How can an antibody grip a surface that mixes exposed hydrophobic side chains with acidic ones? This site on a DUF3630 domain-containing protein from Alteromonadaceae spreads both across strands and loops, so a binder must cover nonpolar patches without stranding charges.

Target sequence: MQQLTAEALKQQASRQDELILLAFPLPDTPARANQFANRLGVVLDAVPQPPEWGADRMQVIYSAGELRFLLCIEWLCDAMWLEPAGGAASNTDTLWQHISSK

Starting antibody Fv: VH: EVKLVESGGGLVQPGGSLTLSCATSGFTFSSYDFYWVRQTPEKRLEWVAYIHRKLGKKYYSDAVKGRFTISRDNAKNTLFLQMSRLKSEDTAVYYCARAEEGALDYWGQGTSVTVSS VL: DVVMTQTPLSLPVSLGDQASISCRSSQSNDDIFLGNLLHWYLQKPGQSPKLLIYKISNRASGVPDRFSGSGSGTDFTLKISRVEAEDLGVYFCSQPYKGPRLTFGGGTKLEIK

Predicted complex (target, then binder):
Amino acid sequence: MQQLTAEALKQQASRQDELILLAFPLPDTPARANQFANRLGVVLDAVPQPPEWGADRMQVIYSAGELRFLLCIEWLCDAMWLEPAGGAASNTDTLWQHISSK
Amino acid sequence: EVKLVESGGGLVQPGGSLTLSCATSGFTFSSYDFYWVRQTPEKRLEWVAYIHRKLGKKYYSDAVKGRFTISRDNAKNTLFLQMSRLKSEDTAVYYCARAEEGALDYWGQGTSVTVSS
Amino acid sequence: DVVMTQTPLSLPVSLGDQASISCRSSQSNDDIFLGNLLHWYLQKPGQSPKLLIYKISNRASGVPDRFSGSGSGTDFTLKISRVEAEDLGVYFCSQPYKGPRLTFGGGTKLEIK
């Protein structure tokens, strides 16, 4: 599997209201999903927490300084997105600027 | 306790319109996906519509696409199904159901829609 | 375009009997994340359907262990080891197709002979 790059992330990311949609093909195994989440942390200079799994979904919380955000993957709806995860400085504008700066 | 209560069913003529409501309580409404599923007079279950909790994604069965609209009001914990251009084959008991991973873990009691001249 | 075929359509039993209900899909779902999203529901007389088994073999809360689910690919089975009167009703299987689109089997009526 090709490693995620900052350029690919910026090309595939788009804003929709309070979310940042990621237009990547979804990882087809749990191991590849974990690899994607870890690589996303490297690209965004963000520290991941351990993933939380449901049957058709995975969520990972990241911290980058004061910024907190989630990666959400949902296989049933073929969807991948980022969203802010609370904290005083965490909103979609701040998250978008963080992504754009890489 | 998780509750879902459908309302708005009734007798309607072909070509008519109805709006069904599904009032919910006992859980965080905005955290869940929802389905409308109908049961025909022959007792078959048919999926009607689906709405995602965050993405705004909506899916419709081919039988209702273009005629029915699913929507949700997270502030009022209520799910809706707007039905238009109703046909006799839309006659059914309509259930709303809370979903997790395609499993419908809680269903309402159903509301009856009869389309007849 | 997935069709779920249940057999038998009607299953007359005596109390205490073992019962077996089959659900077959017209297409295999080989997706690791989605291929296990086969669910079973029981609709007792006069009631709405209730979740019985999710993800092939997991019993929903409050479901007795005499119910078991199994299967893979296109073939799935629900077994009841000793039928009780409260088990009577119509059983439906369900599987998603092309995302969250649900397909239901035609139902199997479990009834006392």

Numbering is sequential along each chain. Every structure and outcome here is computed, and none has been confirmed by experiment. Each round mutates the parent sequence, the best design so far.

## Round 1

Problem: How does heavy-chain Leu55Tyr change affinity for the target?

Solution: It probably lowers it. In CDR-H2, leucine rests against target Trp81. Tyrosine keeps the backbone hydrogen bond to target Gln16 but lies against Leu21 and Ala79 instead, suggesting that the larger ring fits this strand surface less well.

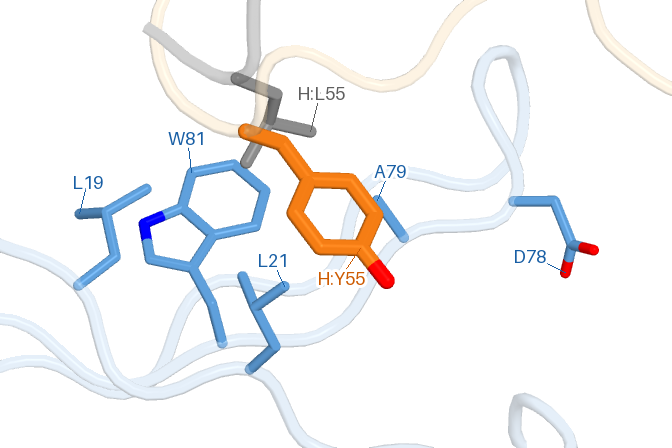
Heavy-chain Leu55Tyr near target Leu21, Ala79 and Trp81, with the old side chain gray, the new one orange and target residues blue. These views use one predicted model apiece and draw its polar contacts as dashes; only those that persist from model to model count as bonds in the text.

## Round 2

Problem: Could heavy-chain Leu55Lys with light-chain Phe33Tyr weaken the interaction?

Solution: Yes, it likely weakens it greatly. No reliable bound structure emerges. Lysine puts a charge where leucine met target Trp81, while tyrosine adds a hydroxyl to a CDR-L1 ring lying against target Pro30, Trp53 and Trp75. Either could be responsible.

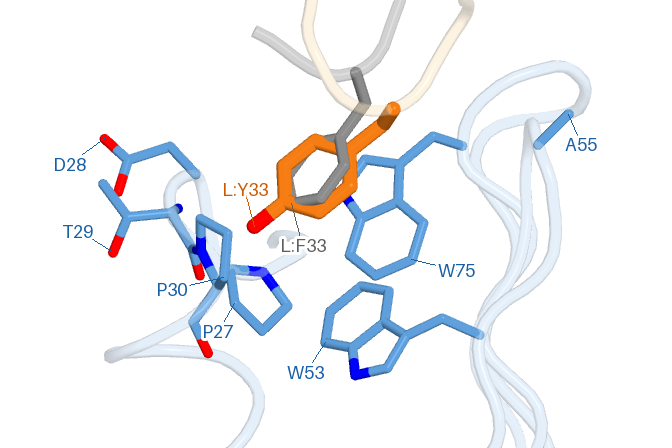
Light-chain Phe33Tyr near target Pro30, Trp53 and Trp75.

## Round 3

Problem: Is heavy-chain Leu55Phe with light-chain Phe33Gly affinity-enhancing, affinity-reducing or affinity-neutral?

Solution: Affinity-reducing, by prediction. The new phenylalanine covers target Leu19, Leu21, Ala79 and Trp81 but loses the backbone bond to Gln16. Glycine gives up all the light-chain ring's contacts. The extra hydrophobic coverage apparently cannot repay these losses.

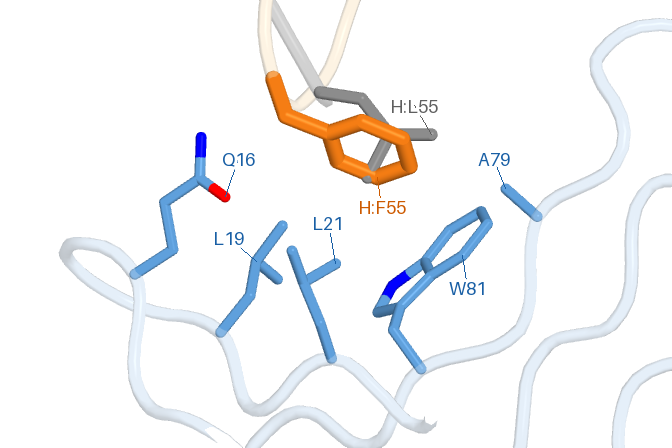
Heavy-chain Leu55Phe near target Leu19, Leu21, Ala79 and Trp81.

## Round 4

Problem: Does heavy-chain Leu55Trp with Lys57Tyr gain or lose affinity relative to the parent sequence?

Solution: It is predicted to lose a great deal. The parent's leucine touches target Trp81, and its lysine hydrogen-bonds to the backbone of target Cys77. Two bulky rings may crowd CDR-H2, but the modelled complex is too uncertain to say.

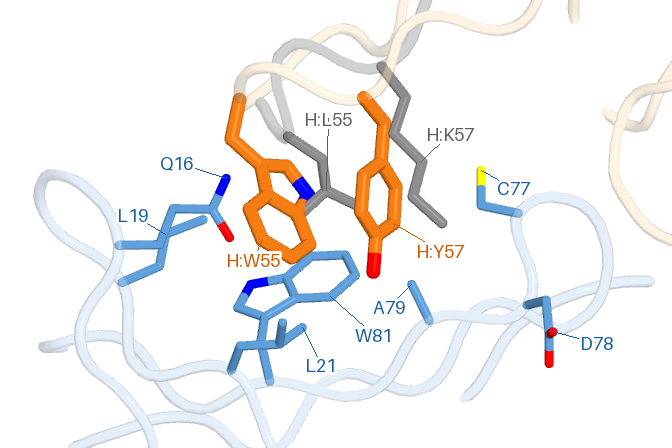
Heavy-chain Leu55Trp and Lys57Tyr near target Cys77, Ala79 and Trp81.

## Round 5

Problem: How does heavy-chain Gly56Asn with light-chain Phe33Ile change affinity?

Solution: It probably raises it. Glycine had no stable contact, whereas the asparagine amide hydrogen-bonds to target Gln16, as heavy-chain Leu55 loses its own bond there. Isoleucine keeps phenylalanine's contacts with target Asp28, Thr29, Pro30 and Trp75, trading Trp53 for Asp56. Either mutation may supply the gain, and both enter the parent sequence.

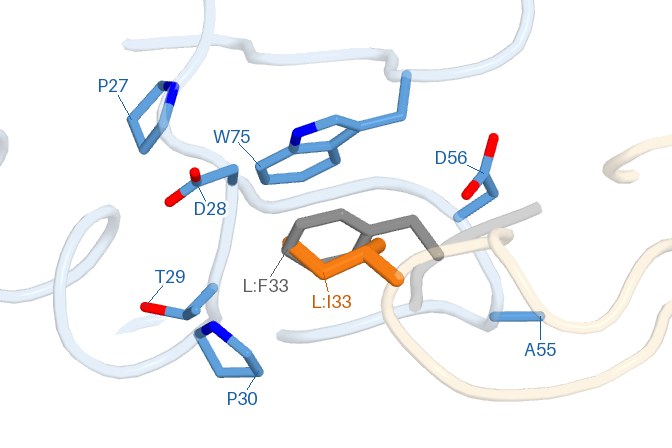
Light-chain Phe33Ile near target Thr29, Pro30, Asp56 and Trp75.

## Round 6

Problem: Could heavy-chain Asp33Glu weaken the interaction?

Solution: That is unlikely, as predicted affinity stays similar. This CDR-H1 aspartate sits near the like-charged target Glu74. The longer glutamate forms a salt bridge with target Arg57 but remains near Glu74, so repulsion may offset the new attraction. The parent keeps aspartate.

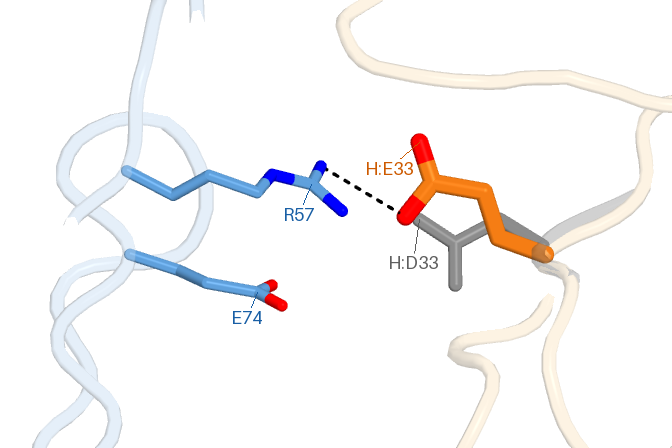
Heavy-chain Asp33Glu near target Arg57 and Glu74.

## Round 7

Problem: How would you categorise heavy-chain Lys54Arg with light-chain Pro96Thr and Gly99Asn?

Solution: It is computed to be affinity-reducing. Arginine preserves lysine's salt bridge to target Glu83 but no longer packs against that residue. In CDR-L3, threonine keeps proline's contact with target Leu76, and asparagine adds a backbone hydrogen bond to it. Elsewhere, heavy-chain Glu101 loses its bond to the backbone of target Ala55, a possible cost that cannot be traced to one mutation.

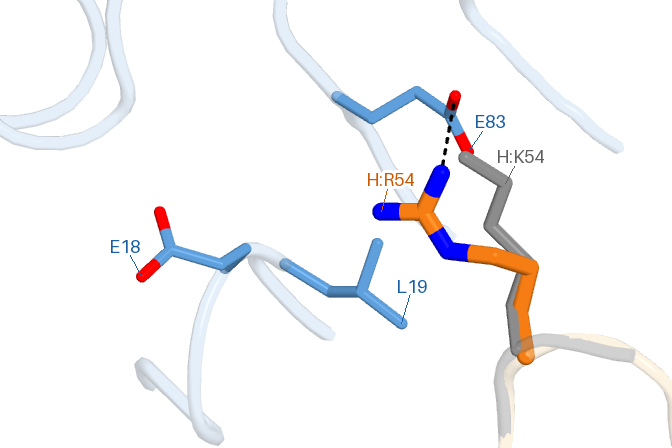
Heavy-chain Lys54Arg near target Leu19 and Glu83.

## Round 8

Problem: Does heavy-chain Lys54Leu gain or lose affinity?

Solution: It loses heavily in the prediction. Lysine lies along target Leu19 and pairs its charge with target Glu83, while leucine only grazes them. As the sole mutation, it suggests that this CDR-H2 position needs reach and positive charge.

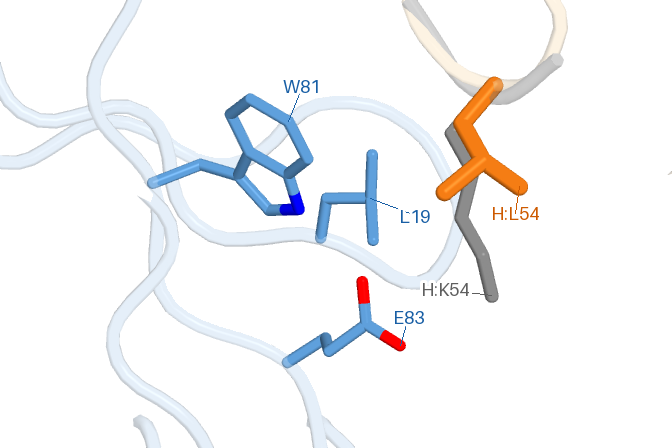
Heavy-chain Lys54Leu near target Leu19, Trp81 and Glu83.

## Round 9

Problem: How do heavy-chain Tyr59Trp and Glu101Asp, with light-chain Leu37Gly, change affinity?

Solution: They probably lower it. Tryptophan makes fuller contact with target Cys77 than tyrosine did. In CDR-H3, aspartate keeps glutamate's hydrogen bonds to the backbone of target Ala55 and Asp56, but covers less of that loop and brings its charge near Asp56. Glycine removes leucine's contacts with target Ala55 and Leu76. Repulsion and lost packing could both contribute.

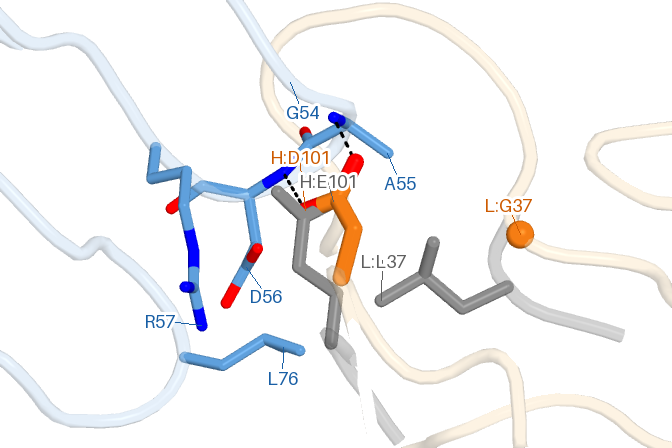
Heavy-chain Glu101Asp and light-chain Leu37Gly near target Ala55, Asp56 and Leu76.

## Round 10

Problem: Could heavy-chain Asp33Leu and Leu55Tyr, with light-chain Ile33Met, weaken the interaction?

Solution: Yes, probably severely. The mutations remove an acid near target Glu74 and replace the branched side chains against target Trp81 and Pro30. Leu55Tyr was already unfavorable alone, but without a dependable complex the blame cannot be divided.

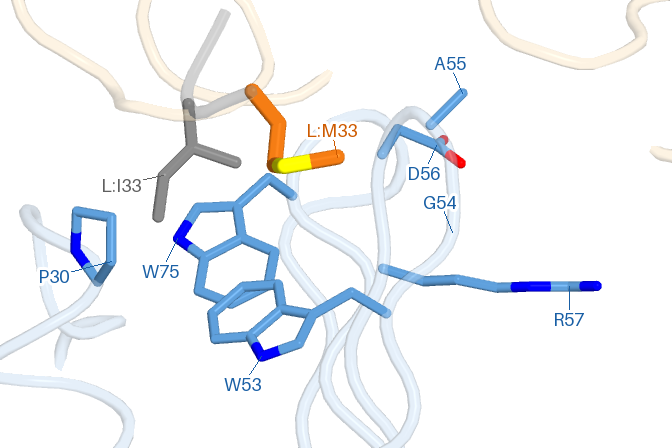
Light-chain Ile33Met near target Pro30, Trp53 and Trp75.

## Round 11

Problem: Which category fits heavy-chain His52Val and Glu101Tyr with light-chain Pro100Tyr?

Solution: They are predicted to be strongly affinity-reducing. Valine keeps histidine's contact with target Cys77 but loses Trp81 and the hydrogen bond to Glu74. Heavy-chain Tyr101 touches target Ala55 and Asp56 without glutamate's bonds to their backbone. Light-chain Tyr100 gains a backbone bond to target Leu76, which seems too little compensation.

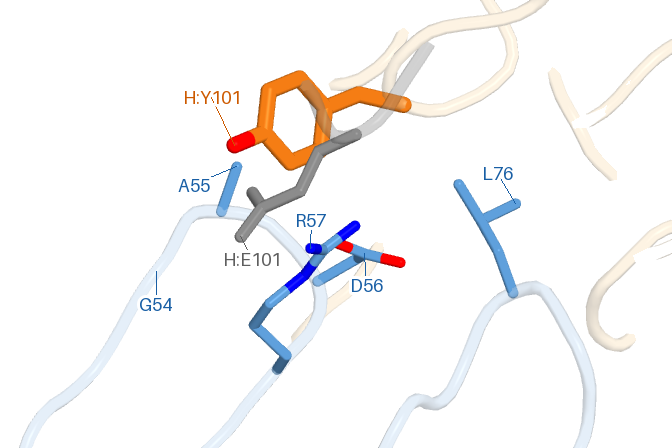
Heavy-chain Glu101Tyr near target Gly54, Ala55 and Asp56.

## Round 12

Problem: Does heavy-chain Tyr50Lys with light-chain Leu34Phe gain or lose affinity?

Solution: It is expected to lose affinity. Tyrosine lies against target Cys77, which lysine merely brushes. Phenylalanine extends leucine's coverage of target Trp53 and Ala55 to Asp56 and Trp75. Losing the tyrosine ring may outweigh this, though neither mutation is tested alone.

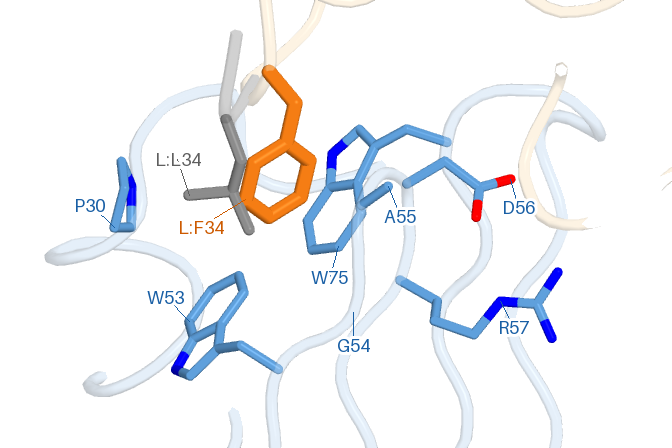
Light-chain Leu34Phe near target Trp53, Ala55, Asp56 and Trp75.

## Round 13

Problem: How does light-chain Tyr97Arg change affinity?

Solution: It probably raises it. Tyrosine had no lasting contact and arginine only skims target Leu76, so direct contacts explain little. The effect may be indirect, since nearby light-chain Gly99 gains a backbone hydrogen bond to target Leu76 and Pro100 settles against target Cys77. Arg97 joins the parent sequence.

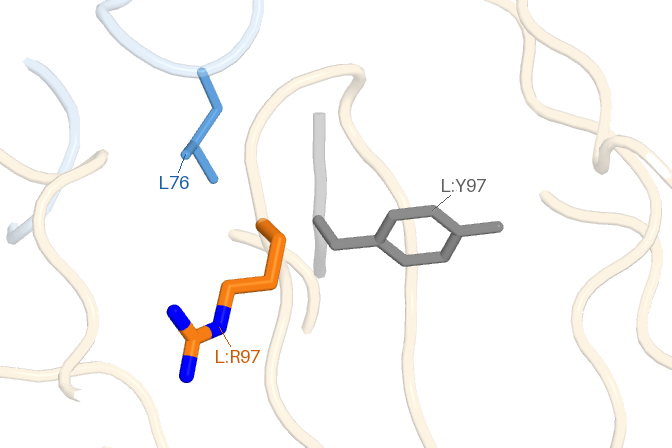
Light-chain Tyr97Arg near target Leu76.

## Round 14

Problem: Could light-chain Leu34Ile weaken the interaction?

Solution: Probably not, as modelled affinity is about the same. Both isomers touch target Trp53 and share a backbone hydrogen bond with target Ala55. Isoleucine also reaches target Pro30, without evident benefit, so leucine stays.

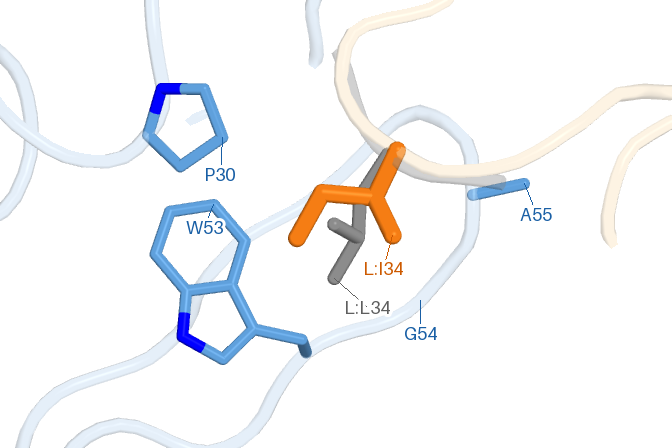
Light-chain Leu34Ile near target Pro30, Trp53 and Ala55.

## Round 15

Problem: Is heavy-chain Leu55Gly affinity-enhancing, affinity-reducing or affinity-neutral?

Solution: It is sharply affinity-reducing in the model. Contact with target Trp81 disappears, and heavy-chain Lys57 loses its hold on target Cys77. Since tyrosine also fared worse, this position seems to suit a medium-sized hydrophobic side chain, which may steady the loop too.

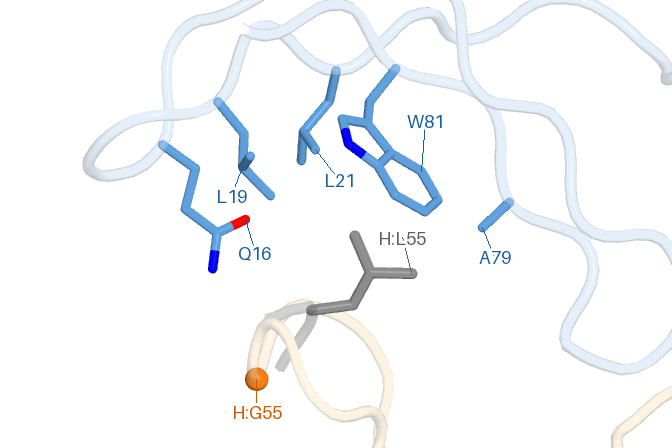
Heavy-chain Leu55Gly near target Leu19, Leu21 and Trp81.

## Round 16

Problem: Do heavy-chain Ser31Asn and Ala99Leu, with light-chain Pro100Ala, gain or lose affinity?

Solution: They are predicted to gain affinity. Heavy-chain position 31 has no stable contact before or after. In CDR-H3, leucine reaches target Leu76, which alanine did not. Light-chain Ala100 trades proline's contact with target Cys77 for a backbone hydrogen bond to Leu76, plausibly through the amide hydrogen that proline lacks. Credit cannot be separated, and all three are carried forward.

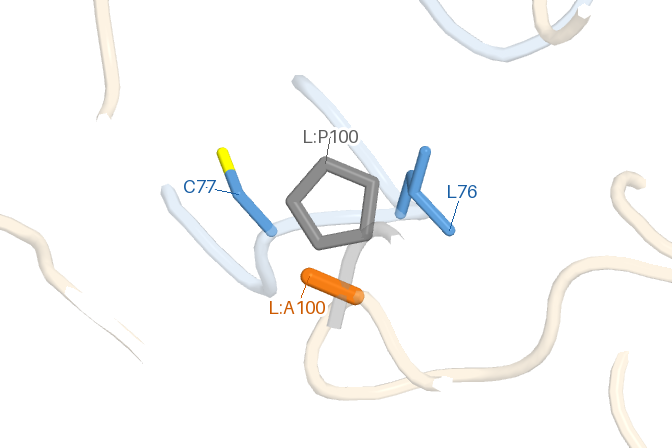
Light-chain Pro100Ala near target Leu76 and Cys77.

## Round 17

Problem: How does heavy-chain His52Ile with light-chain Ile33Tyr change affinity?

Solution: It probably lowers it greatly. Heavy-chain Ile52 touches target Cys77 and Trp81 but cannot replace histidine's hydrogen bond to Glu74. Light-chain Tyr33 keeps the earlier contacts, adding target Asp28 and a bond to the Thr29 backbone. The missing histidine bond is a plausible cause, but tyrosine also featured in the large loss of round 2.

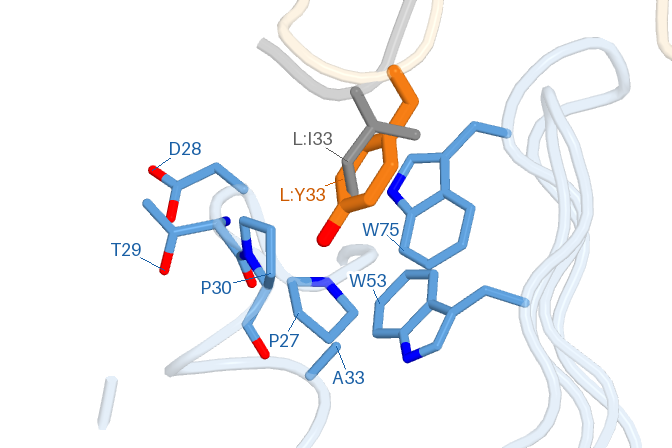
Light-chain Ile33Tyr near target Asp28, Thr29, Pro30, Trp53 and Trp75.

## What the predictions favor

The best design comes from round 16. It carries heavy-chain Ser31Asn, Gly56Asn and Ala99Leu with light-chain Phe33Ile, Tyr97Arg and Pro100Ala. Its interface is confidently modelled, and its predicted affinity is far better than the starting design's.

Final design: VH: EVKLVESGGGLVQPGGSLTLSCATSGFTFSNYDFYWVRQTPEKRLEWVAYIHRKLNKKYYSDAVKGRFTISRDNAKNTLFLQMSRLKSEDTAVYYCARLEEGALDYWGQGTSVTVSS VL: DVVMTQTPLSLPVSLGDQASISCRSSQSNDDIILGNLLHWYLQKPGQSPKLLIYKISNRASGVPDRFSGSGSGTDFTLKISRVEAEDLGVYFCSQPRKGARLTFGGGTKLEIK

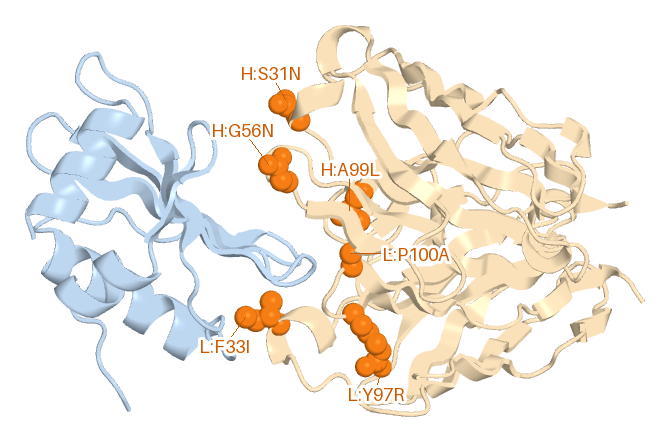
The final complex, with the target pale blue, the binder pale orange and side chains that differ from the start as orange spheres.

On the target's strands, the predictions favor a closely matched CDR-H2. The clearest preferences are heavy-chain Lys54, a long cation for target Glu83, and Leu55, a medium hydrophobe for target Trp81. Heavy-chain His52 and Arg53 provide a hydrogen bond and a salt bridge to target Glu74, while Asn56 meets target Gln16.

On the target's loops, they favor nonpolar packing combined with backbone hydrogen bonds. Heavy-chain Leu99 touches target Leu76, whose backbone pairs with light-chain Gly99 and Ala100, with the favorable Arg97 nearby. Heavy-chain Tyr50, Lys57 and Tyr59 surround target Cys77, and Glu101 bonds to the backbone of target Ala55. Light-chain Ile33 covers target Pro30, Trp53 and Trp75, and light-chain position 34 accepts leucine or isoleucine.

The predictions argue against leucine at heavy-chain 54 and glycine or tyrosine at heavy-chain 55. Less certainly, because the mutations came in combination, they discourage aliphatic residues at heavy-chain 52, tyrosine at light-chain 33, and added bulk that gains contacts at the expense of existing hydrogen bonds.